Student: A phenylalanine sits between an arginine and an asparagine-sized stretch of sequence on a helix of our target, a PBP family phospholipid-binding protein from Cohaesibacter. What does the surface around it want from a 68-residue minibinder?

The target: MQLISPDFKNGDPLPQKSVSQGLGGEDLSPTLQWSGVPAEAKSLALTCYDPDAPTGSGFWHMIITNIPVSESGEISSATLPASAKSALNDAGTENFTGAYPPPDDPAHRYIFTLHALSLDEIEPDGMTGAYVRFNIMRNQLASASITGLFKNNG

The starting binder: QPFSPGDEAMLEFLIELLMELDDEDQAAFRAAYRADPDEFFDFARSLFADDGLSREEKLERFLEFIRR

Folding the sequences together gives this model.
Amino acid sequence: MQLISPDFKNGDPLPQKSVSQGLGGEDLSPTLQWSGVPAEAKSLALTCYDPDAPTGSGFWHMIITNIPVSESGEISSATLPASAKSALNDAGTENFTGAYPPPDDPAHRYIFTLHALSLDEIEPDGMTGAYVRFNIMRNQLASASITGLFKNNG
Amino acid sequence: QPFSPGDEAMLEFLIELLMELDDEDQAAFRAAYRADPDEFFDFARSLFADDGLSREEKLERFLEFIRR
Repeated sequence: MQLISPDFKNGDPLPQKSVSQGLGGEDLSPTLQWSGVPAEAKSLALTCYDPDAPTGSGFWHMIITNIPVSESGEISSATLPASAKSALNDAGTENFTGAYPPPDDPAHRYIFTLHALSLDEIEPDGMTGAYVRFNIMRNQLASASITGLFKNNG
Repeated sequence: QPFSPGDEAMLEFLIELLMELDDEDQAAFRAAYRADPDEFFDFARSLFADDGLSREEKLERFLEFIRR
């Protein structure tokens, strides 16, 4: 299973559109492309996690479930399929919230992960983001990640 | 048991531990949960509530539990 982007390479700077509007970005995820999803998968989930956020537990920028399975495909926050569901992210919003690290910090990692799941759906309505993420981890058959970096230069 | 406000924080704590696990230990977690979900959550709540343990000590005990 593989996850790539036409917008950046793994370990490269996060594309400008994926920075917060408060820093001149667009609050839009990169385009993500996958291949090699296991045949047993019944649904996909997509997450974005900043482990470097000074919160004690990182910062979840995006938690999407109920993405239809295909062996290969493409998605962005602007092109979510109609079946997709969103848990609230740690900004208290749905879908994707762009990068906004403190200006004194070194560059933060923004880890986009596609999760192949043994369940056909996870309904986030009525659940906390933590519980949705726990069910993703509990039912994961495979995953793939791509990491972008962003430093707020002030 | 129904979830309480303390259970939400416990779930966030668990996710942080799970994100640090390699593939073998994530598989061990899934097996431990599948074998007895109630025992798993009872252990997790007890581990989270133990203010006498550091985060590293809690991770070590969590690994011992899922690897057994």

Tutor: Every structure here, and every gain, loss or neutral effect, is a computational estimate rather than a measurement. The starting binder, our current lead, has no reliably predicted placement on the target.

Student: What does A44M do in the binder's third helix?

Tutor: It is expected to hurt. Neither version can be placed reliably, so contacts cannot say why.

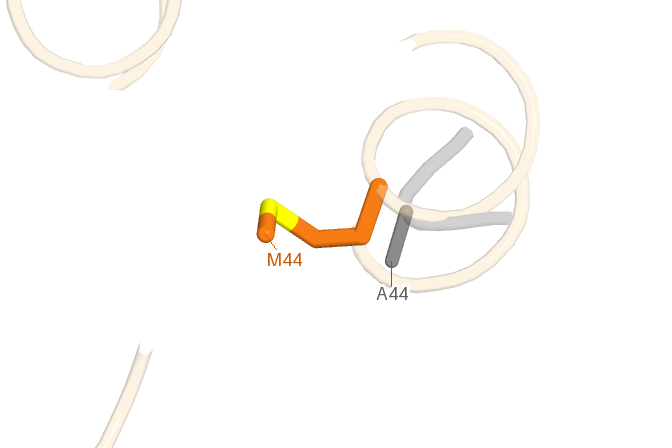
A44M is shown with no target residue near enough to draw; close-ups use gray for old side chains, orange for new and blue for the target. The close-ups each come from a single predicted structure, whose polar contacts are dashed; the description keeps to bonds found in a majority of the models.

Student: And L11A with E16H, in the first helix?

Tutor: That mutant also scores below the start. It shortens a hydrophobic side chain and removes an acid, but the binding mode remains unresolved.

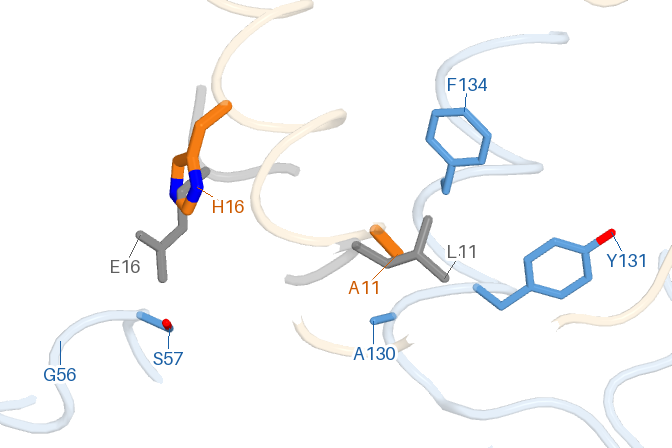
L11A and E16H are shown with target Gly56, Ser57, Ala130, Tyr131 and Phe134.

Student: What about R55Y, in the fourth helix?

Tutor: It is predicted to impair binding. Trading a positive charge for an aromatic ring still yields no dependable interface to interpret.

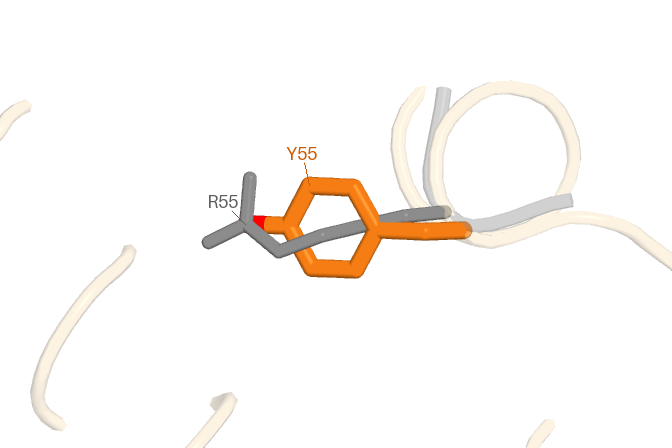
R55Y is shown with the old binder laid onto the new pose.

Student: Suppose we pair F3L, in the opening loop, with E16D?

Tutor: The pair is expected to help and becomes the current lead. The binder now has a definite position, with Leu3 against target Tyr131 and Asp16 against target Ser57. The smaller side chains may fit more easily, though neither can take sole credit.

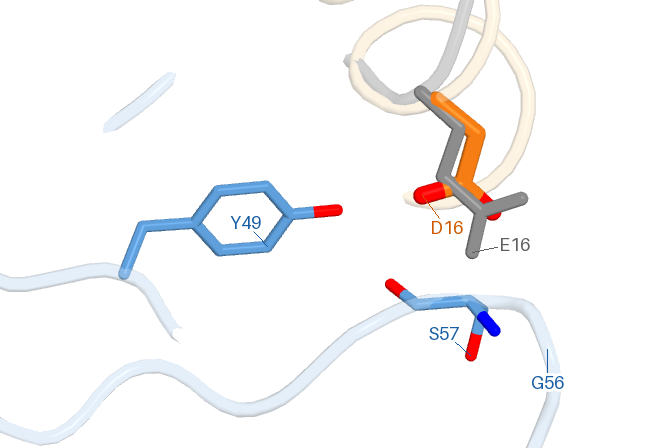
E16D is shown with target Tyr49, Gly56 and Ser57.

Student: How do I15V and E20R fare in the first helix?

Tutor: They score above the current lead and are kept. Like the larger isoleucine, Val15 touches target Arg133 and Phe134, but it exchanges Ala130 for Trp60. Neither residue at binder position 20 has a steady partner. Hydrogen bonds appear from binder Asp16, Gln26 and Arg55 to target Tyr49, Gln140 and the Gly56 backbone, respectively, suggesting that the binder settles differently.

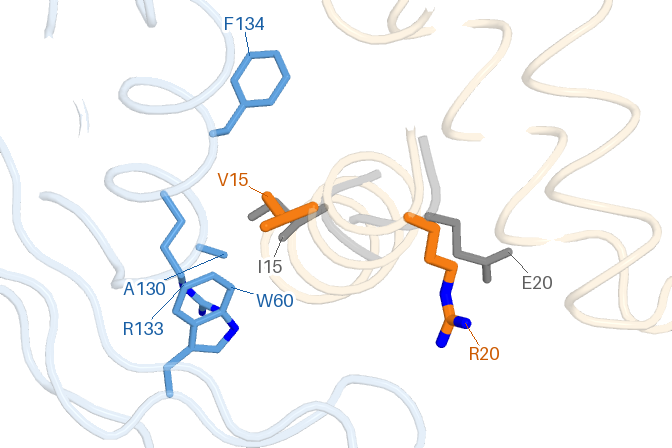
I15V and E20R are shown with target Trp60, Ala130, Arg133 and Phe134.

Student: What about E12D with L18A, along the same helix?

Tutor: They are expected to hurt badly. Binder Glu12 lies near the like-charged target Asp90, whereas Asp12 forms a salt bridge with target Arg133. However, Leu18 rests against target Phe134 and Met137, while alanine only grazes Met137, and binder Arg30 loses its hydrogen bond to that methionine's backbone. A new salt bridge is no guarantee of a better design.

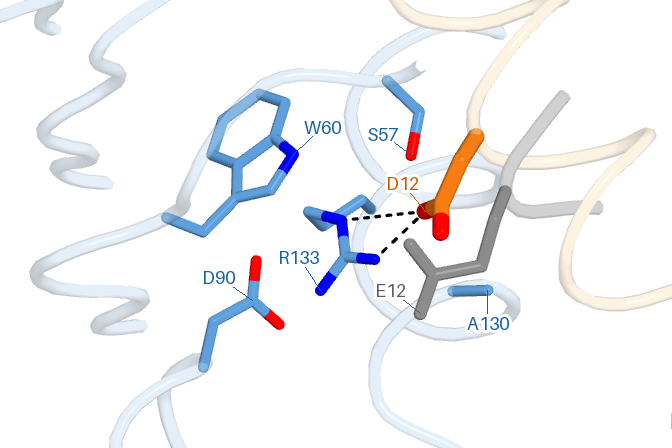
E12D is shown with target Ser57, Trp60, Asp90, Ala130 and Arg133.

Student: And Q26E with R30Q, in the second helix?

Tutor: This mutant scores far below the current lead. Position 26 trades its hydrogen bond to target Gln140 for a salt bridge with Arg133. Gln30 bonds to the target backbone at Met137 and Gln140, but lacks the arginine's contact with Arg138. Despite new packing elsewhere, binder Leu14 and Leu18 leave target Phe134, so the interface may shift unfavorably.

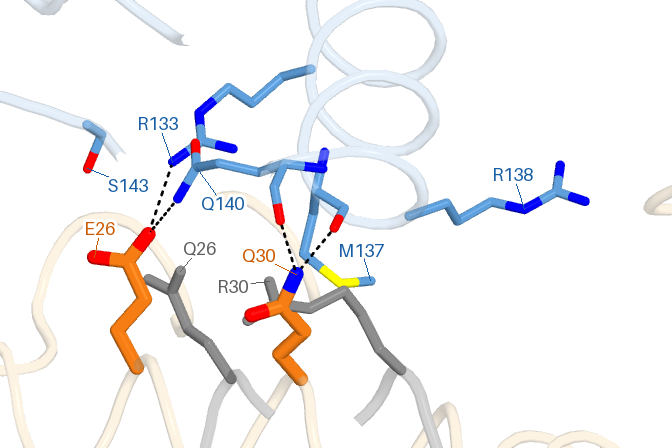
Q26E and R30Q are shown with target Arg133, Met137, Arg138 and Gln140.

Student: What happens with L18T plus F41L, in the first and third helices?

Tutor: Predicted binding is about unchanged, and the current lead stays. Both positions lose target Phe134, Thr18 only brushes Met137, and binder Arg30 loses its backbone bond there. Binder Leu3 reaches Phe134, perhaps compensating. This cautions against blaming the E12D and L18A result on lost leucine packing alone.

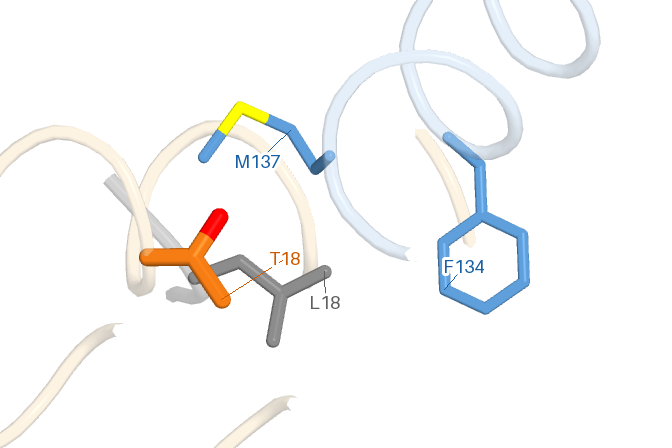
L18T is shown with target Phe134 and Met137.

Student: How about L11F with E12L?

Tutor: They are predicted to impair binding severely, and the binder loses its clear placement. Its Leu11 nestles among target Ala130, Tyr131 and Phe134, where a phenyl ring may be too bulky. Losing a polar side chain at position 12 could also matter.

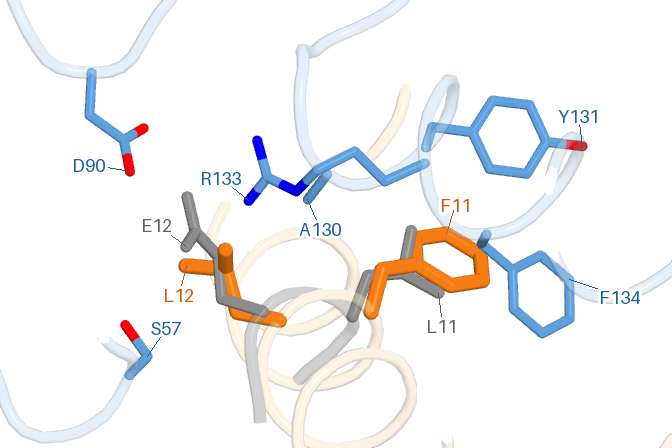
L11F and E12L are shown with target Asp90, Ala130, Tyr131, Arg133 and Phe134.

Student: And D16W with R55T?

Tutor: That pair falls far below the current lead, with no trustworthy binding mode. It removes the side chains that hydrogen-bond to target Tyr49 and the Gly56 backbone. Bulky tryptophan and short threonine probably cannot reproduce those bonds, though their effects cannot be separated.

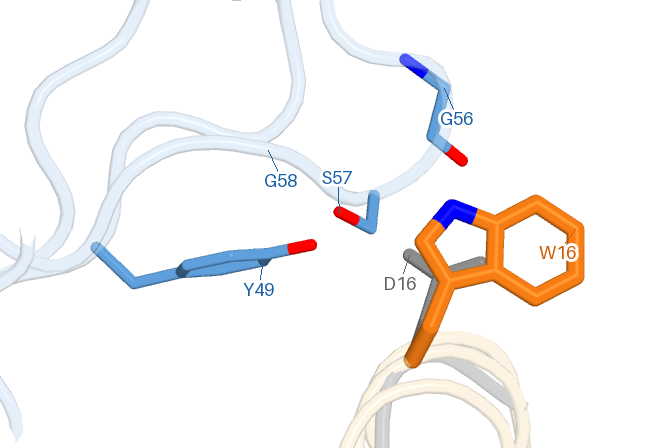
D16W is shown with target Tyr49, Gly56, Ser57 and Gly58.

Student: What does R30Y do alone?

Tutor: It is expected to hurt greatly. Binder Arg30 bonds to the target's Met137 backbone and lies along Arg138; with tyrosine, the whole placement becomes uncertain. Arginine's flexible reach and hydrogen-bond donors seem to suit this end of the target helix.

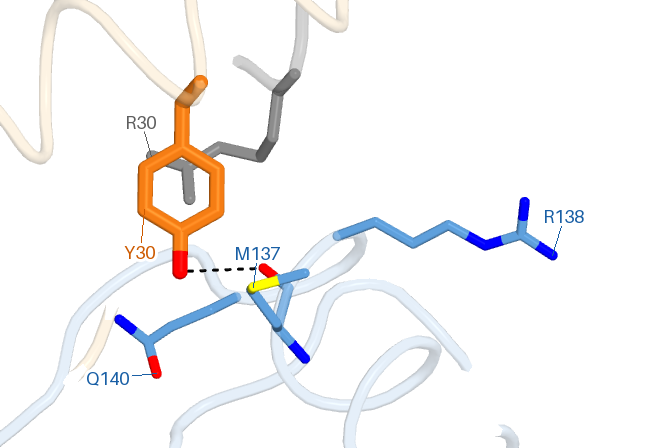
R30Y is shown with target Met137, Arg138 and Gln140.

Student: What if A44M is made in the current lead?

Tutor: Here it is predicted to improve binding, and it is carried forward. Neither alanine nor methionine steadily touches the target. Binder Gln26 gains contact with target Met137, while Leu18 and Phe40 lose target Phe134, which hardly explains the gain. The same replacement scores below the starting design, so background matters.

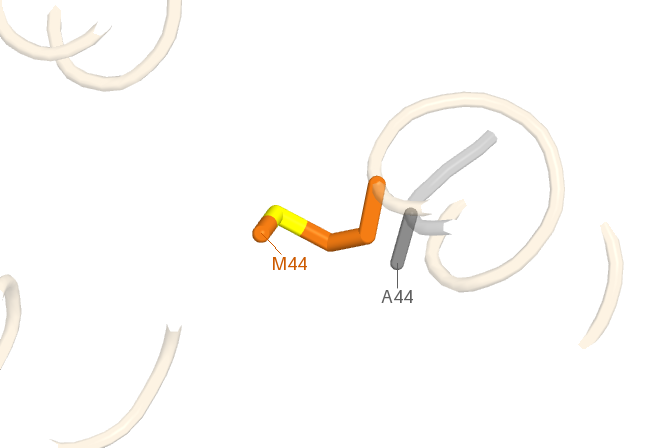
A44M is shown with no target residue close enough to draw.

Student: How does E12H with R30T compare?

Tutor: It scores far lower. Binder Glu12, now hydrogen-bonded to target Ser57, becomes a histidine that touches Ser57 and Ala130 and bonds to Arg133. Thr30 loses the arginine's hold on target Met137, Arg138 and Gln140, and binder Gln26 lets go too. Threonine is plausibly too short, though this mutant does not isolate it.

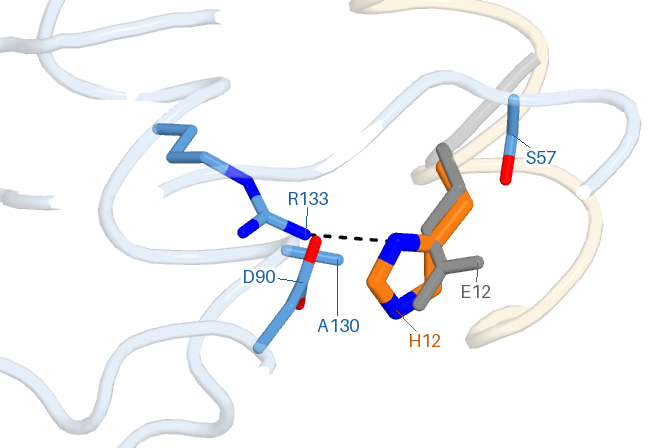
E12H is shown with target Ser57, Asp90, Ala130 and Arg133.

Student: And E12N by itself?

Tutor: That replacement is expected to help, and joins the current lead. Its hydrogen bond moves from target Ser57 to Arg133. A neutral amide may engage that arginine without bringing negative charge near target Asp90.

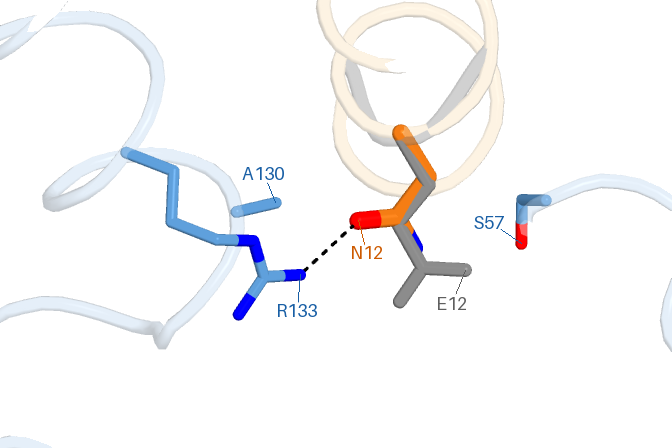
E12N is shown with target Ser57, Ala130 and Arg133.

Student: What about V15A?

Tutor: It is predicted to impair binding sharply. Valine contacts target Trp60, Arg133 and Phe134, while alanine keeps only Arg133. The branched side chain apparently fills space by the aromatic rings that a methyl group cannot.

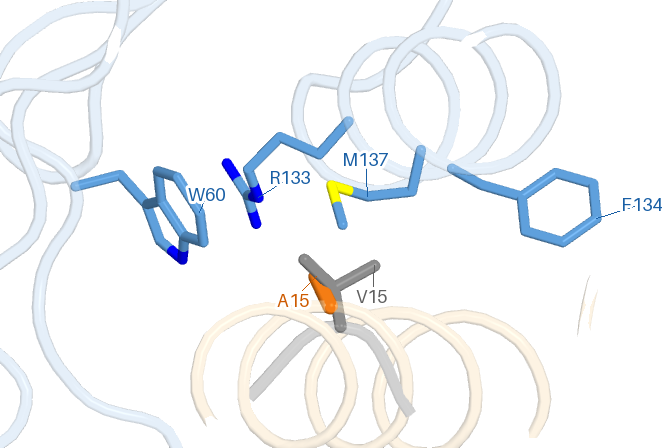
V15A is shown with target Trp60, Arg133, Phe134 and Met137.

Student: And D38E, in the third helix?

Tutor: It scores about level with the current lead and is not kept. The charge is the same, and neither acid has a lasting target contact.

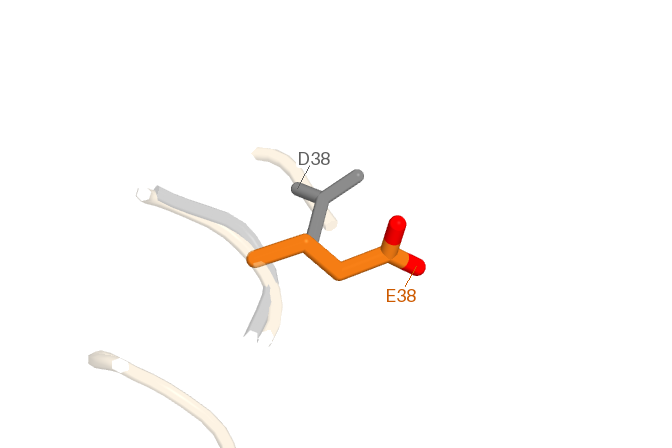
D38E is shown with no target residue within drawing range.

Student: What do S4G, in the opening loop, and E8D, in the first helix, do?

Tutor: Together they are predicted to improve binding, and both stay. Glu8 simply touches target Thr128, whereas the shorter Asp8 also hydrogen-bonds to it and contacts Ala130. Binder Arg20 loses a bond to the target's Pro51 backbone. Position 4 has no steady partner either way, so Asp8 offers the visible explanation, but glycine may contribute.

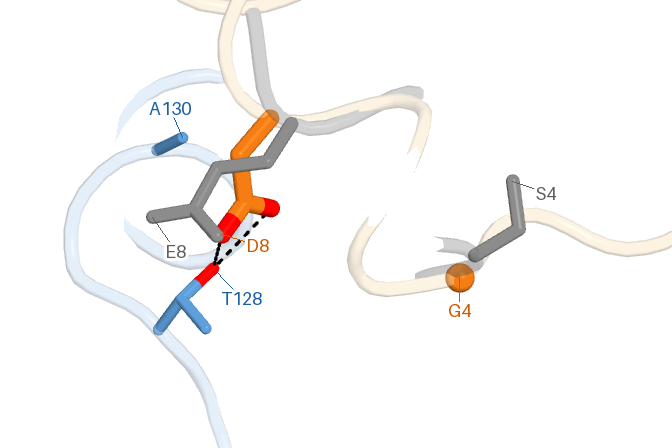
S4G and E8D are shown with target Thr128 and Ala130.

Student: Which design comes out best overall?

Tutor: That mutant, which scores far above the start and has a confidently predicted interface. It carries F3L, S4G, E8D, E12N, I15V, E16D, E20R and A44M.

Its sequence: QPLGPGDDAMLNFLVDLLMRLDDEDQAAFRAAYRADPDEFFDFMRSLFADDGLSREEKLERFLEFIRR

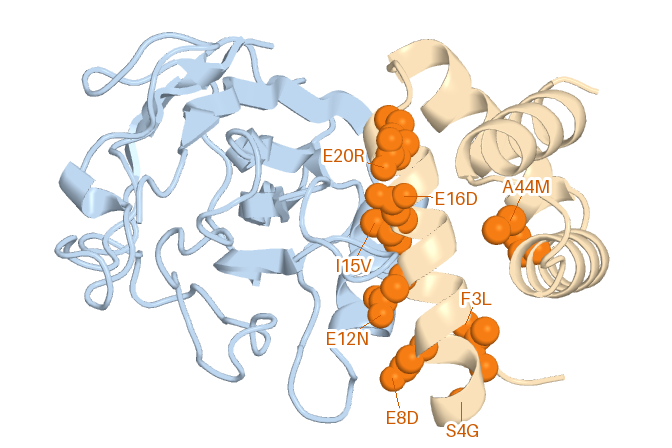
The final complex shows the target in pale blue and the binder in pale orange, with side chains that differ from the start as orange spheres.

Student: So what does this target want?

Tutor: The predictions favor hydrophobic cover around target Phe134 and Met137, supplied by binder Leu11, Leu14, Val15, Met19, Phe29 and Tyr33, with Leu3 on target Tyr131. Binder Leu18 and Phe41 join in but tolerate being replaced together by threonine and leucine.

Around that patch, they favor short polar side chains at binder positions 8, 12 and 16, bonding to target Thr128, Arg133 and Tyr49. Longer ones reach further: binder Gln26 and Arg30 to target Gln140, and binder Arg55 to the target's Gly56 backbone.

They argue against alanine at binder position 15 and tyrosine at 30. With less certainty, because those replacements come in pairs, they also disfavor shorter residues at 30, bulky rings at 11 or 16, and salt bridges to target Arg133 gained at the expense of existing contacts.